The target was a cystatin domain-containing protein from the apple snail Pomacea canaliculata, and the sequence used may represent one domain of it. Its binding site combined a stretch near the N-terminus, part of a helix, several strands and their connecting loops. The binder was a 120-residue nanobody, numbered sequentially along its chain. All structures and binding effects described here were predicted by computation, not measured.

Target sequence: MEQENQMCGGLTKTRDAGEKEQALADKVRPSLEKEEGKTFPKYVATKYRSQVVNGINYFIKIDVAEPQSFIHAKIFRPLPGSNQDVTLEKYEKGHTASDEIQYIP

Starting nanobody: QVQLVETGGGLVQAGGSLRLSCAASGNISSIYGMGWFRQAPGKQRELVAAIYSGGITLYADSVKGRFTISRDNTKGSVYLQMNSLKPEDTAVYYCAASVDDPDLEEDGYWGRGTQVTVSS

Co-folded model of the target and the binder:
């Protein structure tokens, strides 16, 4: 097997979240609510950035309303046709509406 | 707008090779990624290989080591070298391109497809 250049792509520009990004956020909602120990009264994807890896990492800004914050979630979407599931990789809570989405290591 | 045309499909015996080509036209300077999907009758379309700005390549596990994707940045063309072909590689192969985003499937432009048939 040839050794390939295994660089990750850079983060794309921030874009408005649409139906696709909401669906990805919805798939990881149970994991987020379990980690936070509560159900969110609001759960609306608003903005996102993406990164090519072995799949696509989505960094989604989610409006959860209570108690004052947005969540930035790092969500991995595997390659189409793989047997892998969408997973929540990491998240940051306590963000504001105006905070820029940054890379989450 | 981007338009994609696939060529190079055909009938080949198991163990053989084929090379697919995809030519892009239109606003090709805005293409972020290009790739190949395939769909066999009665099955869901699956990613085979993709190549992105910066040279990052992705392959489905089922084709790693057998297929190689490459790109001519100046022409907006993408190629798929398919070696050690198996009957389960039989499918219509579609070229796809994304503009300003890595998501080939949801935000991509698609060719009409080219048939690859691998006989046992």
């Amino acid at each position: 097997m040839e050794q390939e250049n295994q660089m990750c792509g850079g983060l794309t520009k921030t874009r408005d979240a649409g139906e696709k990004e909401q669906a990805l956020a919805d798939k990881v909602r149970p994991s987020l609510e379990k980690e936070e120990g509560k159900t969110f009264p609001k759960y609306v994807a608003t903005k996102y950035r993406s990164q090519v890896v072995n799949g696509i990492n989505y960094f989604i800004k989610i409006d959860v309303a209570e108690p004052q914050s947005f969540i930035h979630a790092k969500i991995f979407r595997p390659l189409p046709g793989s047997n892998q599931d969408v997973t929540l990789e990491k998240y940051e809570k306590g963000h504001t509406a105006s905070d820029e989405i940054q890379y989450i290591p | 707008q981007v338009q994609l045309v696939e060529t190079g499909g055909g009938l080949v015996q198991a163990g053989g090779s084929l090379r697919l080509s995809c030519a892009a036209s239109g606003n090709i300077s805005s293409i972020y990624g290009m790739g190949w999907f395939r769909q066999a009758p009665g099955k869901q379309r699956e990613l085979v290989a993709a190549i992105y700005s910066g040279g990052i390549t992705l392959y489905a596990d089922s084709v790693k080591g057998r297929f190689t994707i490459s790109r001519d940045n100046t022409k907006g063309s993408v190629y798929l070298q398919m070696n050690s072909l198996k009957p389960e590689d039989t499918a219509v192969y579609y070229c796809a391109a994304s503009v300003d985003d890595p998501d080939l499937e949801e935000d991509g432009y698609w060719g009409r497809g080219t048939q690859v048939t691998v006989s046992s």

In the starting model, the nanobody's CDR2 loop lay against target Met7, Cys8, Val52, Asn54 and Leu79, while framework residues covered target Leu79 and Pro80. Its acidic CDR3 loop reached target Lys20 and Arg77. Each design was made from the current lead, initially this starting nanobody, and compared with it.

The first design changed tyrosine 59 to arginine in CDR2. The tyrosine had only grazed target Glu4 and Leu79. The predicted effect was neutral, and the lead was unchanged. Arginine found no lasting partner, suggesting that this peripheral position contributed little with either side chain.

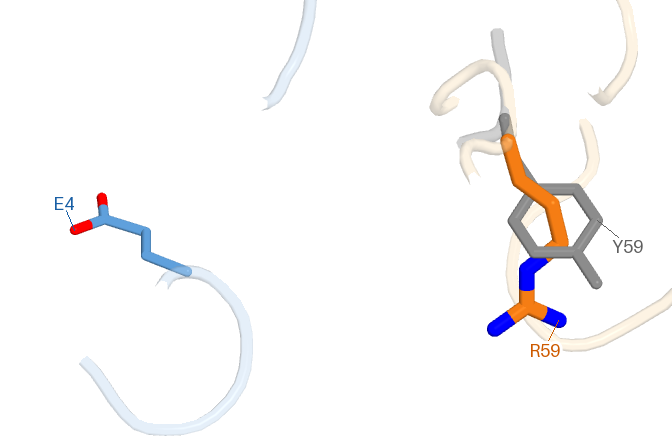
Tyrosine 59 to arginine beside target Glu4, with the old side chain in gray, the new one in orange and target residues in blue. Each close-up shows one of several predicted models, with close polar atoms joined by dashes; some don't hold up in repeat predictions, and the text doesn't count them.

The next design combined tyrosine 52 to isoleucine with tyrosine 59 to phenylalanine. Nanobody Tyr52 had rested against target Val52, while Tyr59 lay at the margin. The modelled interaction became much weaker, and no reliable binding arrangement emerged. Since position 59 had tolerated arginine, losing the broad ring at 52 was the likelier cause, though it was not tested alone.

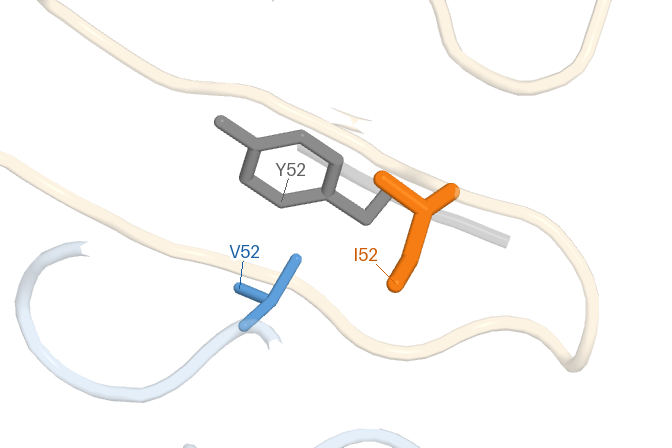
Nanobody tyrosine 52 to isoleucine, with target Val52.

Leucine 58 to tryptophan altered a CDR2 residue that lay against target Asn54 and Leu79. This mutation was expected to hurt binding. The nanobody could not be placed with confidence, so the new contacts were unknown, but the rigid indole may have been too bulky to fit between those target loops.

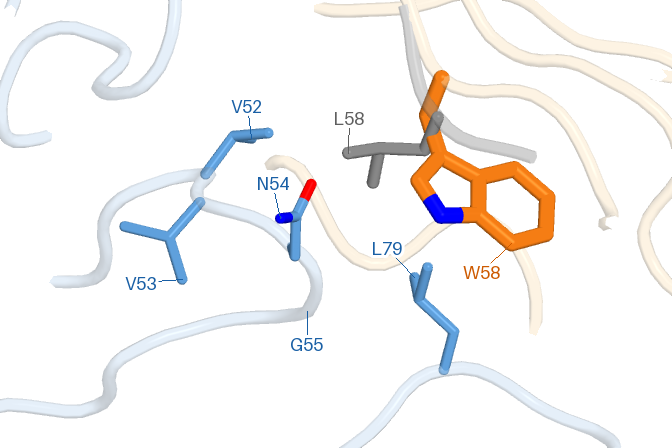
Leucine 58 to tryptophan, with target Val52 through Gly55 and Leu79.

In CDR3, proline 102 to glutamine was paired with aspartate 103 to alanine. The proline had nestled against target Ser50, Val52 and Ile56. The aspartate had formed salt bridges with target Lys20 and Arg77 and a hydrogen bond to target Tyr58. The predicted effect was strongly negative, leaving no dependable model of the complex. Losing a rigid, nonpolar ring or a well-paired charge could each have been responsible.

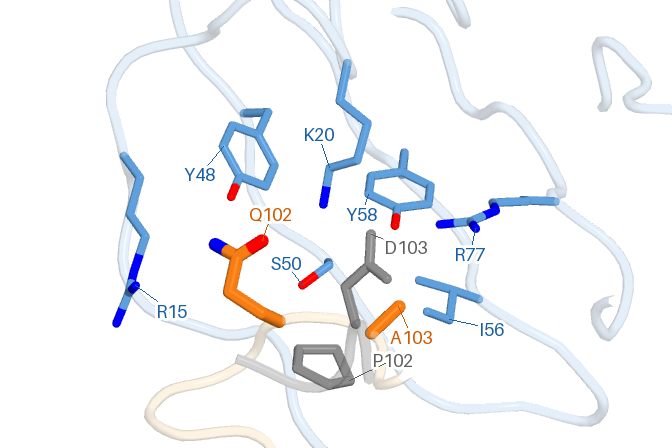
Proline 102 to glutamine and aspartate 103 to alanine, overlaid on the lead's pose near target Lys20, Ser50, Ile56, Tyr58 and Arg77.

Threonine 57 to phenylalanine and aspartate 100 to tyrosine replaced residues that merely brushed target Glu4 and Arg15, respectively. Together they made the modelled interaction far weaker, and its geometry became uncertain. The sparse original contacts did not explain this, although either aromatic ring might have disturbed its loop.

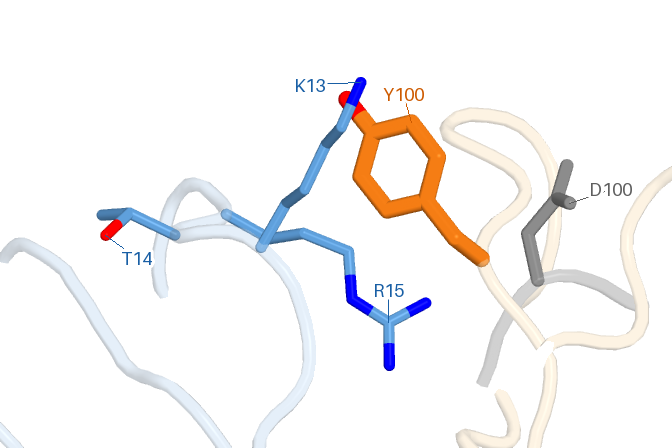
Aspartate 100 to tyrosine, with target Lys13, Thr14 and Arg15.

Another design changed isoleucine 56 to leucine, leucine 58 to glutamine and tyrosine 59 to arginine. Nanobody Ile56 had contacted target Met7 and Cys8, Leu58 had met target Asn54 and Leu79, and Tyr59 had been marginal. The modelled interaction grew stronger, and all three mutations entered the current lead.

Leu56 kept the Met7 and Cys8 contacts and also reached target Val52. Gln58 still lay against target Leu79, but its amide now hydrogen-bonded to the backbone of target Val53 and Gly55. Arg59 only skimmed Leu79. Because that arginine had been neutral alone, the gain probably came from better nonpolar fit at 56, the backbone bonds at 58, or both.

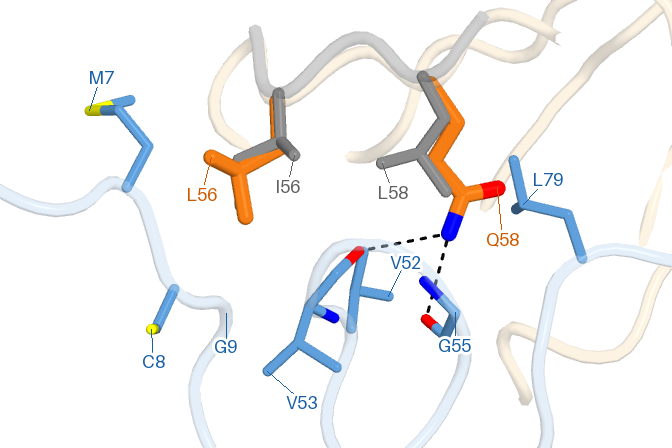
Leucine 58 to glutamine and isoleucine 56 to leucine, with target Met7, Cys8, Val52, Val53, Gly55 and Leu79.

Aspartate 101 to threonine came together with glutamate 106 to glycine. In the current lead, Asp101 had a salt bridge to target Arg15 and a hydrogen bond to target Tyr48, while Glu106 leaned on target Lys20. The pair was expected to help binding, and both were carried forward. Thr101 settled against Arg15, and Gly106 hardly reached Lys20. Lost contacts did not readily explain a gain, but fewer neighbouring negative charges may have eased repulsion within CDR3.

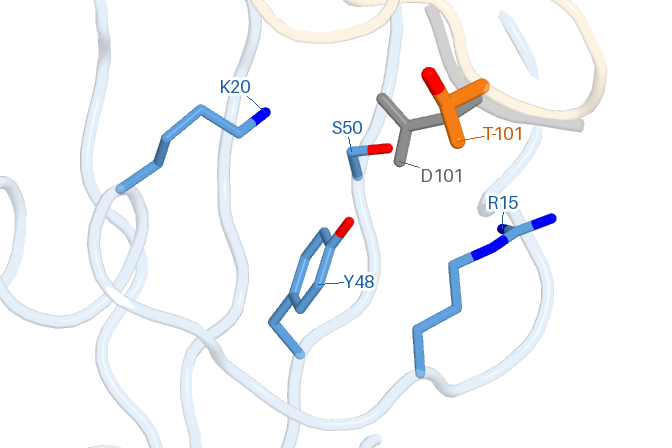
Aspartate 101 to threonine, with target Arg15, Lys20, Tyr48 and Ser50.

Aspartate 100 to glutamate was then combined with proline 102 to arginine. Asp100 now made a backbone hydrogen bond with target Arg15, and Pro102 still occupied the target's Ser50, Val52 and Ile56 patch. The predicted effect was large and negative, with no convincing placement of the nanobody. A long, charged arginine seemed poorly suited to that mostly nonpolar patch, though the glutamate could also have contributed.

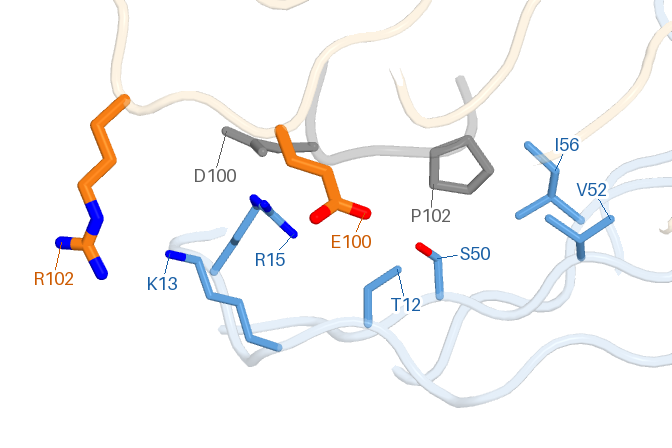
Proline 102 to arginine and aspartate 100 to glutamate, overlaid on the lead's pose near target Arg15, Ser50, Val52 and Ile56.

The following design carried arginine 59 to tyrosine, proline 102 to arginine and aspartate 103 to serine. Arg59 had scarcely met target Leu79, whereas Pro102 covered the strand patch and Asp103 engaged target Lys20, Arg77 and Tyr58. The combination was expected to hurt binding severely. No trustworthy arrangement was found. Tyrosine and arginine had been interchangeable at 59 earlier, which pointed to the CDR3 mutations.

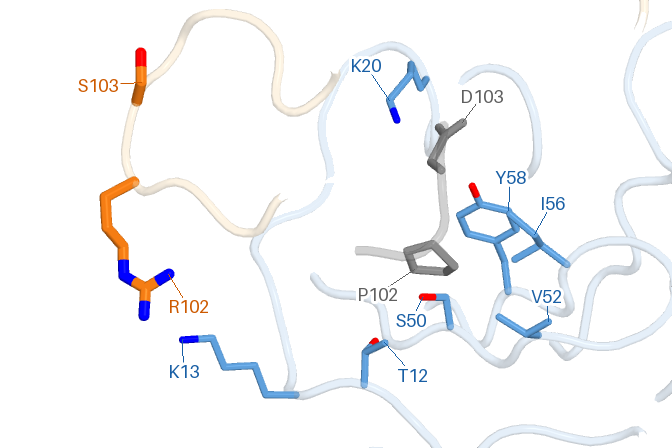
Proline 102 to arginine and aspartate 103 to serine, overlaid on the lead's pose near target Lys20, Ser50, Val52, Ile56 and Tyr58.

Tyrosine 52 to isoleucine was next paired with leucine 56 to aspartate. The tyrosine had contacted target Val52, and the leucine had spanned target Met7, Cys8, Gly9 and Val52. The modelled interaction weakened sharply. Ile52 still met the valine, but Asp56 lost Met7 and Cys8 and only grazed the rest. A carboxylate was probably a poor match for this nonpolar surface, although the missing tyrosine ring may also have mattered.

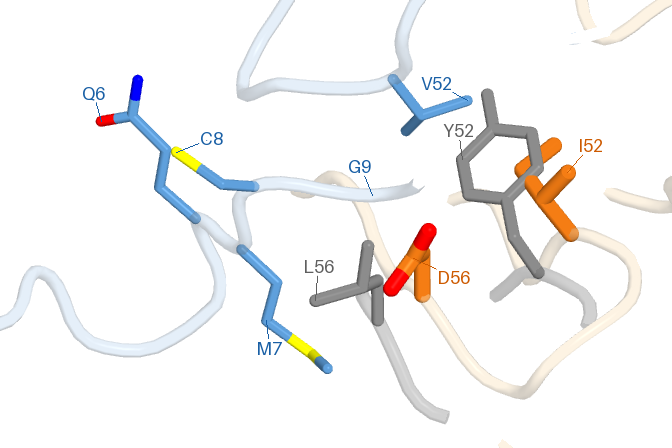
Leucine 56 to aspartate and tyrosine 52 to isoleucine, with target Met7, Cys8, Gly9 and Val52.

Tyrosine 52 to arginine and aspartate 100 to tyrosine altered the residues that lay on target Val52 and made a backbone hydrogen bond with target Arg15, respectively. The predicted effect was again strongly negative, and the complex could not be modelled reliably. Placing a charge against valine may have been costly, but Tyr100 had also appeared in an earlier weakened design.

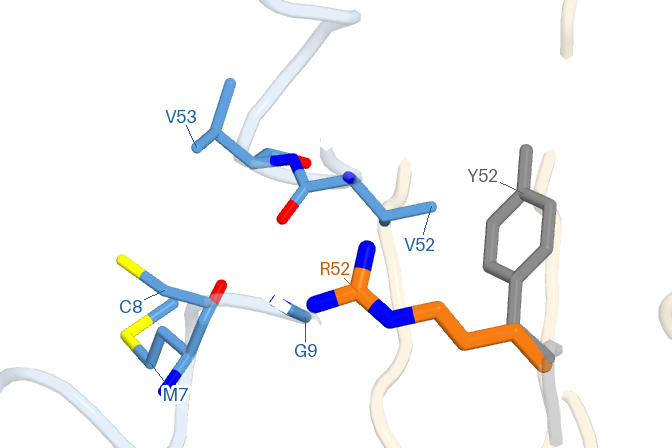
Tyrosine 52 to arginine, overlaid on the lead's pose near target Met7, Cys8, Val52 and Val53.

One design changed aspartate 100 to leucine, threonine 101 to serine and aspartate 103 to leucine. The first two residues had contacted target Arg15, and the third had bonded to target Lys20, Arg77 and Tyr58. The modelled interaction became much weaker.

Leu100 and Ser101 only brushed target Thr12 and Arg15, and Leu103 had no stable partner. The nanobody shifted, bringing its Leu104 onto target Ile56 and Pro80 and its Glu105 into a salt bridge with Arg15. Meanwhile, framework Phe37 and Leu47 lost their hold on target Leu79 and Pro80. The new contacts apparently could not compensate.

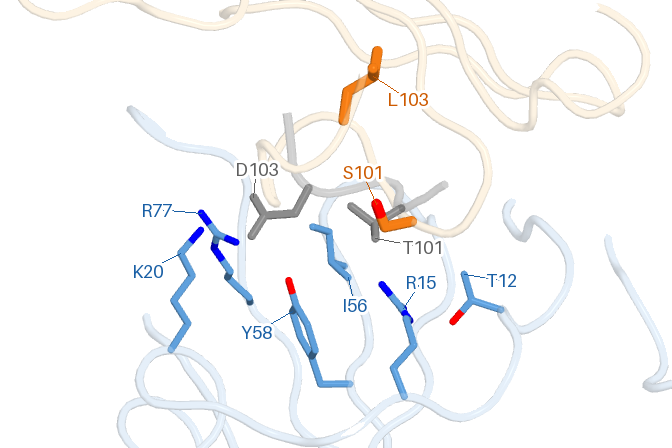
Aspartate 103 to leucine and threonine 101 to serine, with target Thr12, Arg15, Lys20, Tyr58 and Arg77.

Aspartate 103 to serine was then made alone, at the residue linking target Lys20, Arg77 and Tyr58. It was expected to hurt binding greatly. Serine held none of these partners, and the nanobody moved, its Tyr32 meeting target Gly10 and Thr12 while the framework again left Leu79 and Pro80. This isolated mutation suggested that the carboxylate anchored the whole arrangement, consistent with the designs carrying alanine or leucine here.

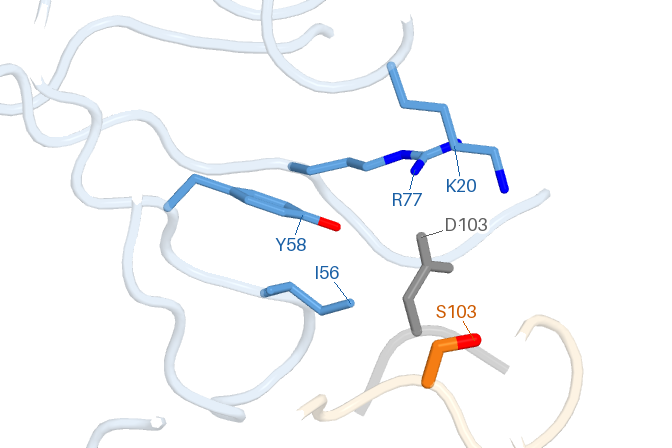
Aspartate 103 to serine, with target Lys20, Ile56, Tyr58 and Arg77.

Glutamate 105 to glycine removed a CDR3 side chain that rested on target Pro80. The predicted effect was positive, and this design became the current lead. Gly105 made no persistent contact, but neighbouring Gly106 gained a backbone hydrogen bond to target Lys20. Extra flexibility, or one less negative charge, may have let the loop settle closer to the lysine.

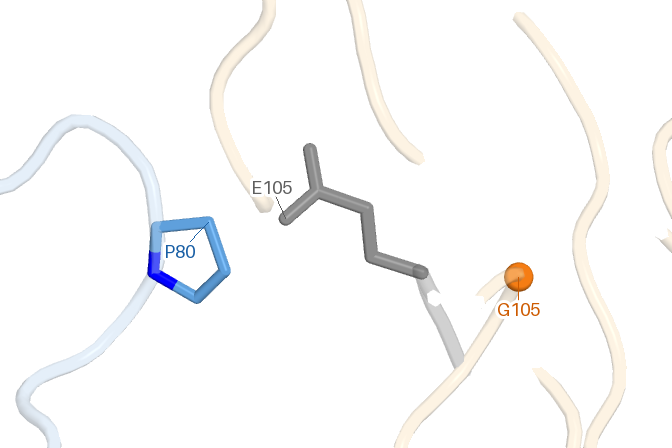
Glutamate 105 to glycine, with target Pro80.

Leucine 56 to asparagine, arginine 59 to histidine and aspartate 100 to glutamine were introduced together. Leu56 had covered target Met7, Cys8 and Val52, while Arg59 lightly touched target Leu79 and Asp100 skimmed target Thr12 and Arg15. The modelled interaction was far weaker. The nanobody shifted, Asn56 retained only a glancing contact with Val52, and His59 and Gln100 stayed peripheral. As with aspartate, a polar residue at 56 seemed unable to hold the nonpolar patch, though its share of the loss was uncertain.

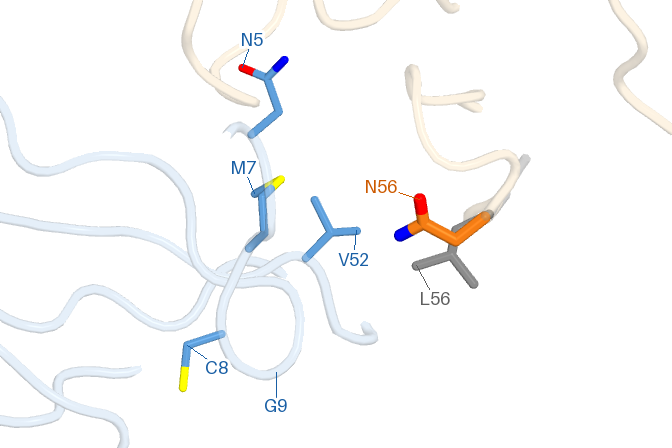
Leucine 56 to asparagine, with target Met7, Cys8, Gly9 and Val52.

Tyrosine 52 to tryptophan and proline 102 to leucine enlarged residues that both contacted target Val52, the proline also meeting target Ser50 and Ile56. They were expected to hurt binding substantially, and no reliable geometry resulted. Both replacements were hydrophobic, so shape or the proline's backbone constraint probably mattered beyond nonpolar character alone.

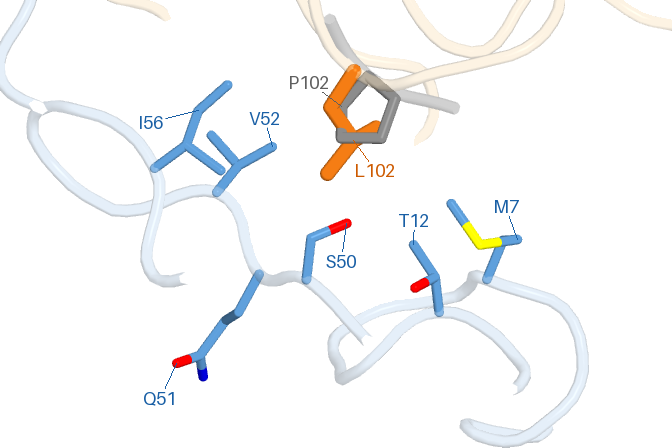
Proline 102 to leucine, with target Ser50, Gln51, Val52 and Ile56.

Glutamine 58 to serine was combined with threonine 101 to serine. Gln58 had bonded to the backbone of target Val53 and Gly55 and rested on Leu79, while Thr101 lay against target Arg15. The predicted effect was heavily negative, with the nanobody's position left uncertain. Serine may have been too short to replace glutamine at 58, and at 101 it lacked threonine's methyl group.

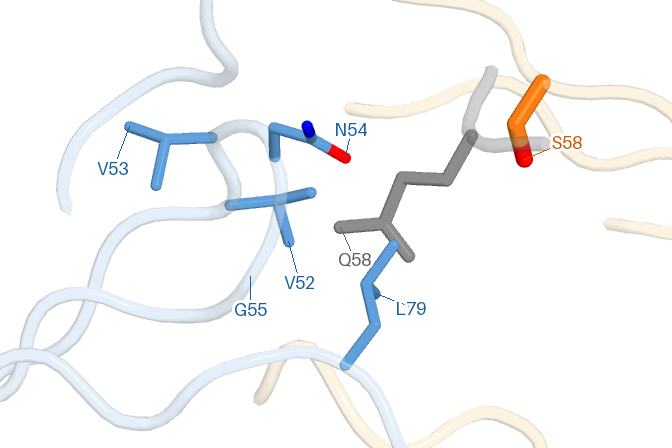
Glutamine 58 to serine, with target Val52 through Gly55 and Leu79.

The best design overall was the lead obtained with glutamate 105 to glycine, which also carried Leu56, Gln58, Arg59, Thr101 and Gly106. Its modelled interaction was far stronger than the starting nanobody's, although the predicted interface was only moderately certain.

Final nanobody: QVQLVETGGGLVQAGGSLRLSCAASGNISSIYGMGWFRQAPGKQRELVAAIYSGGLTQRADSVKGRFTISRDNTKGSVYLQMNSLKPEDTAVYYCAASVDTPDLGGDGYWGRGTQVTVSS

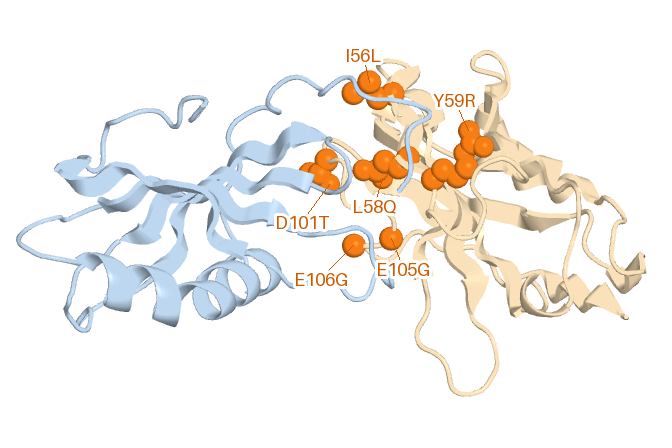
The final complex, with the target in pale blue, the nanobody in pale orange and side chains that differ from the start as orange spheres.

For this target, the predictions favored a binder with aspartate at 103, paired with target Lys20 and Arg77. They favored leucine at 56 against target Met7, Cys8 and Val52, and glutamine at 58 reaching the backbone of target Val53 and Gly55. Tyr52 and Pro102 were best retained around target Val52, though neither was mutated alone. Glycines at 105 and 106 and threonine at 101 suited CDR3, while position 59 accepted tyrosine or arginine. Binder Asp107 also paired with target Lys20, and framework Phe37, Glu46 and Leu47 covered the target's Leu79 to Gly81 loop, but these positions went untested.

The predictions argued against losing the charge at 103, placing a short polar residue at 56, or putting tryptophan or, less certainly, serine at 58. Replacing Asp100 also warranted caution, since every design that did so was predicted to bind much more weakly, albeit always alongside other mutations.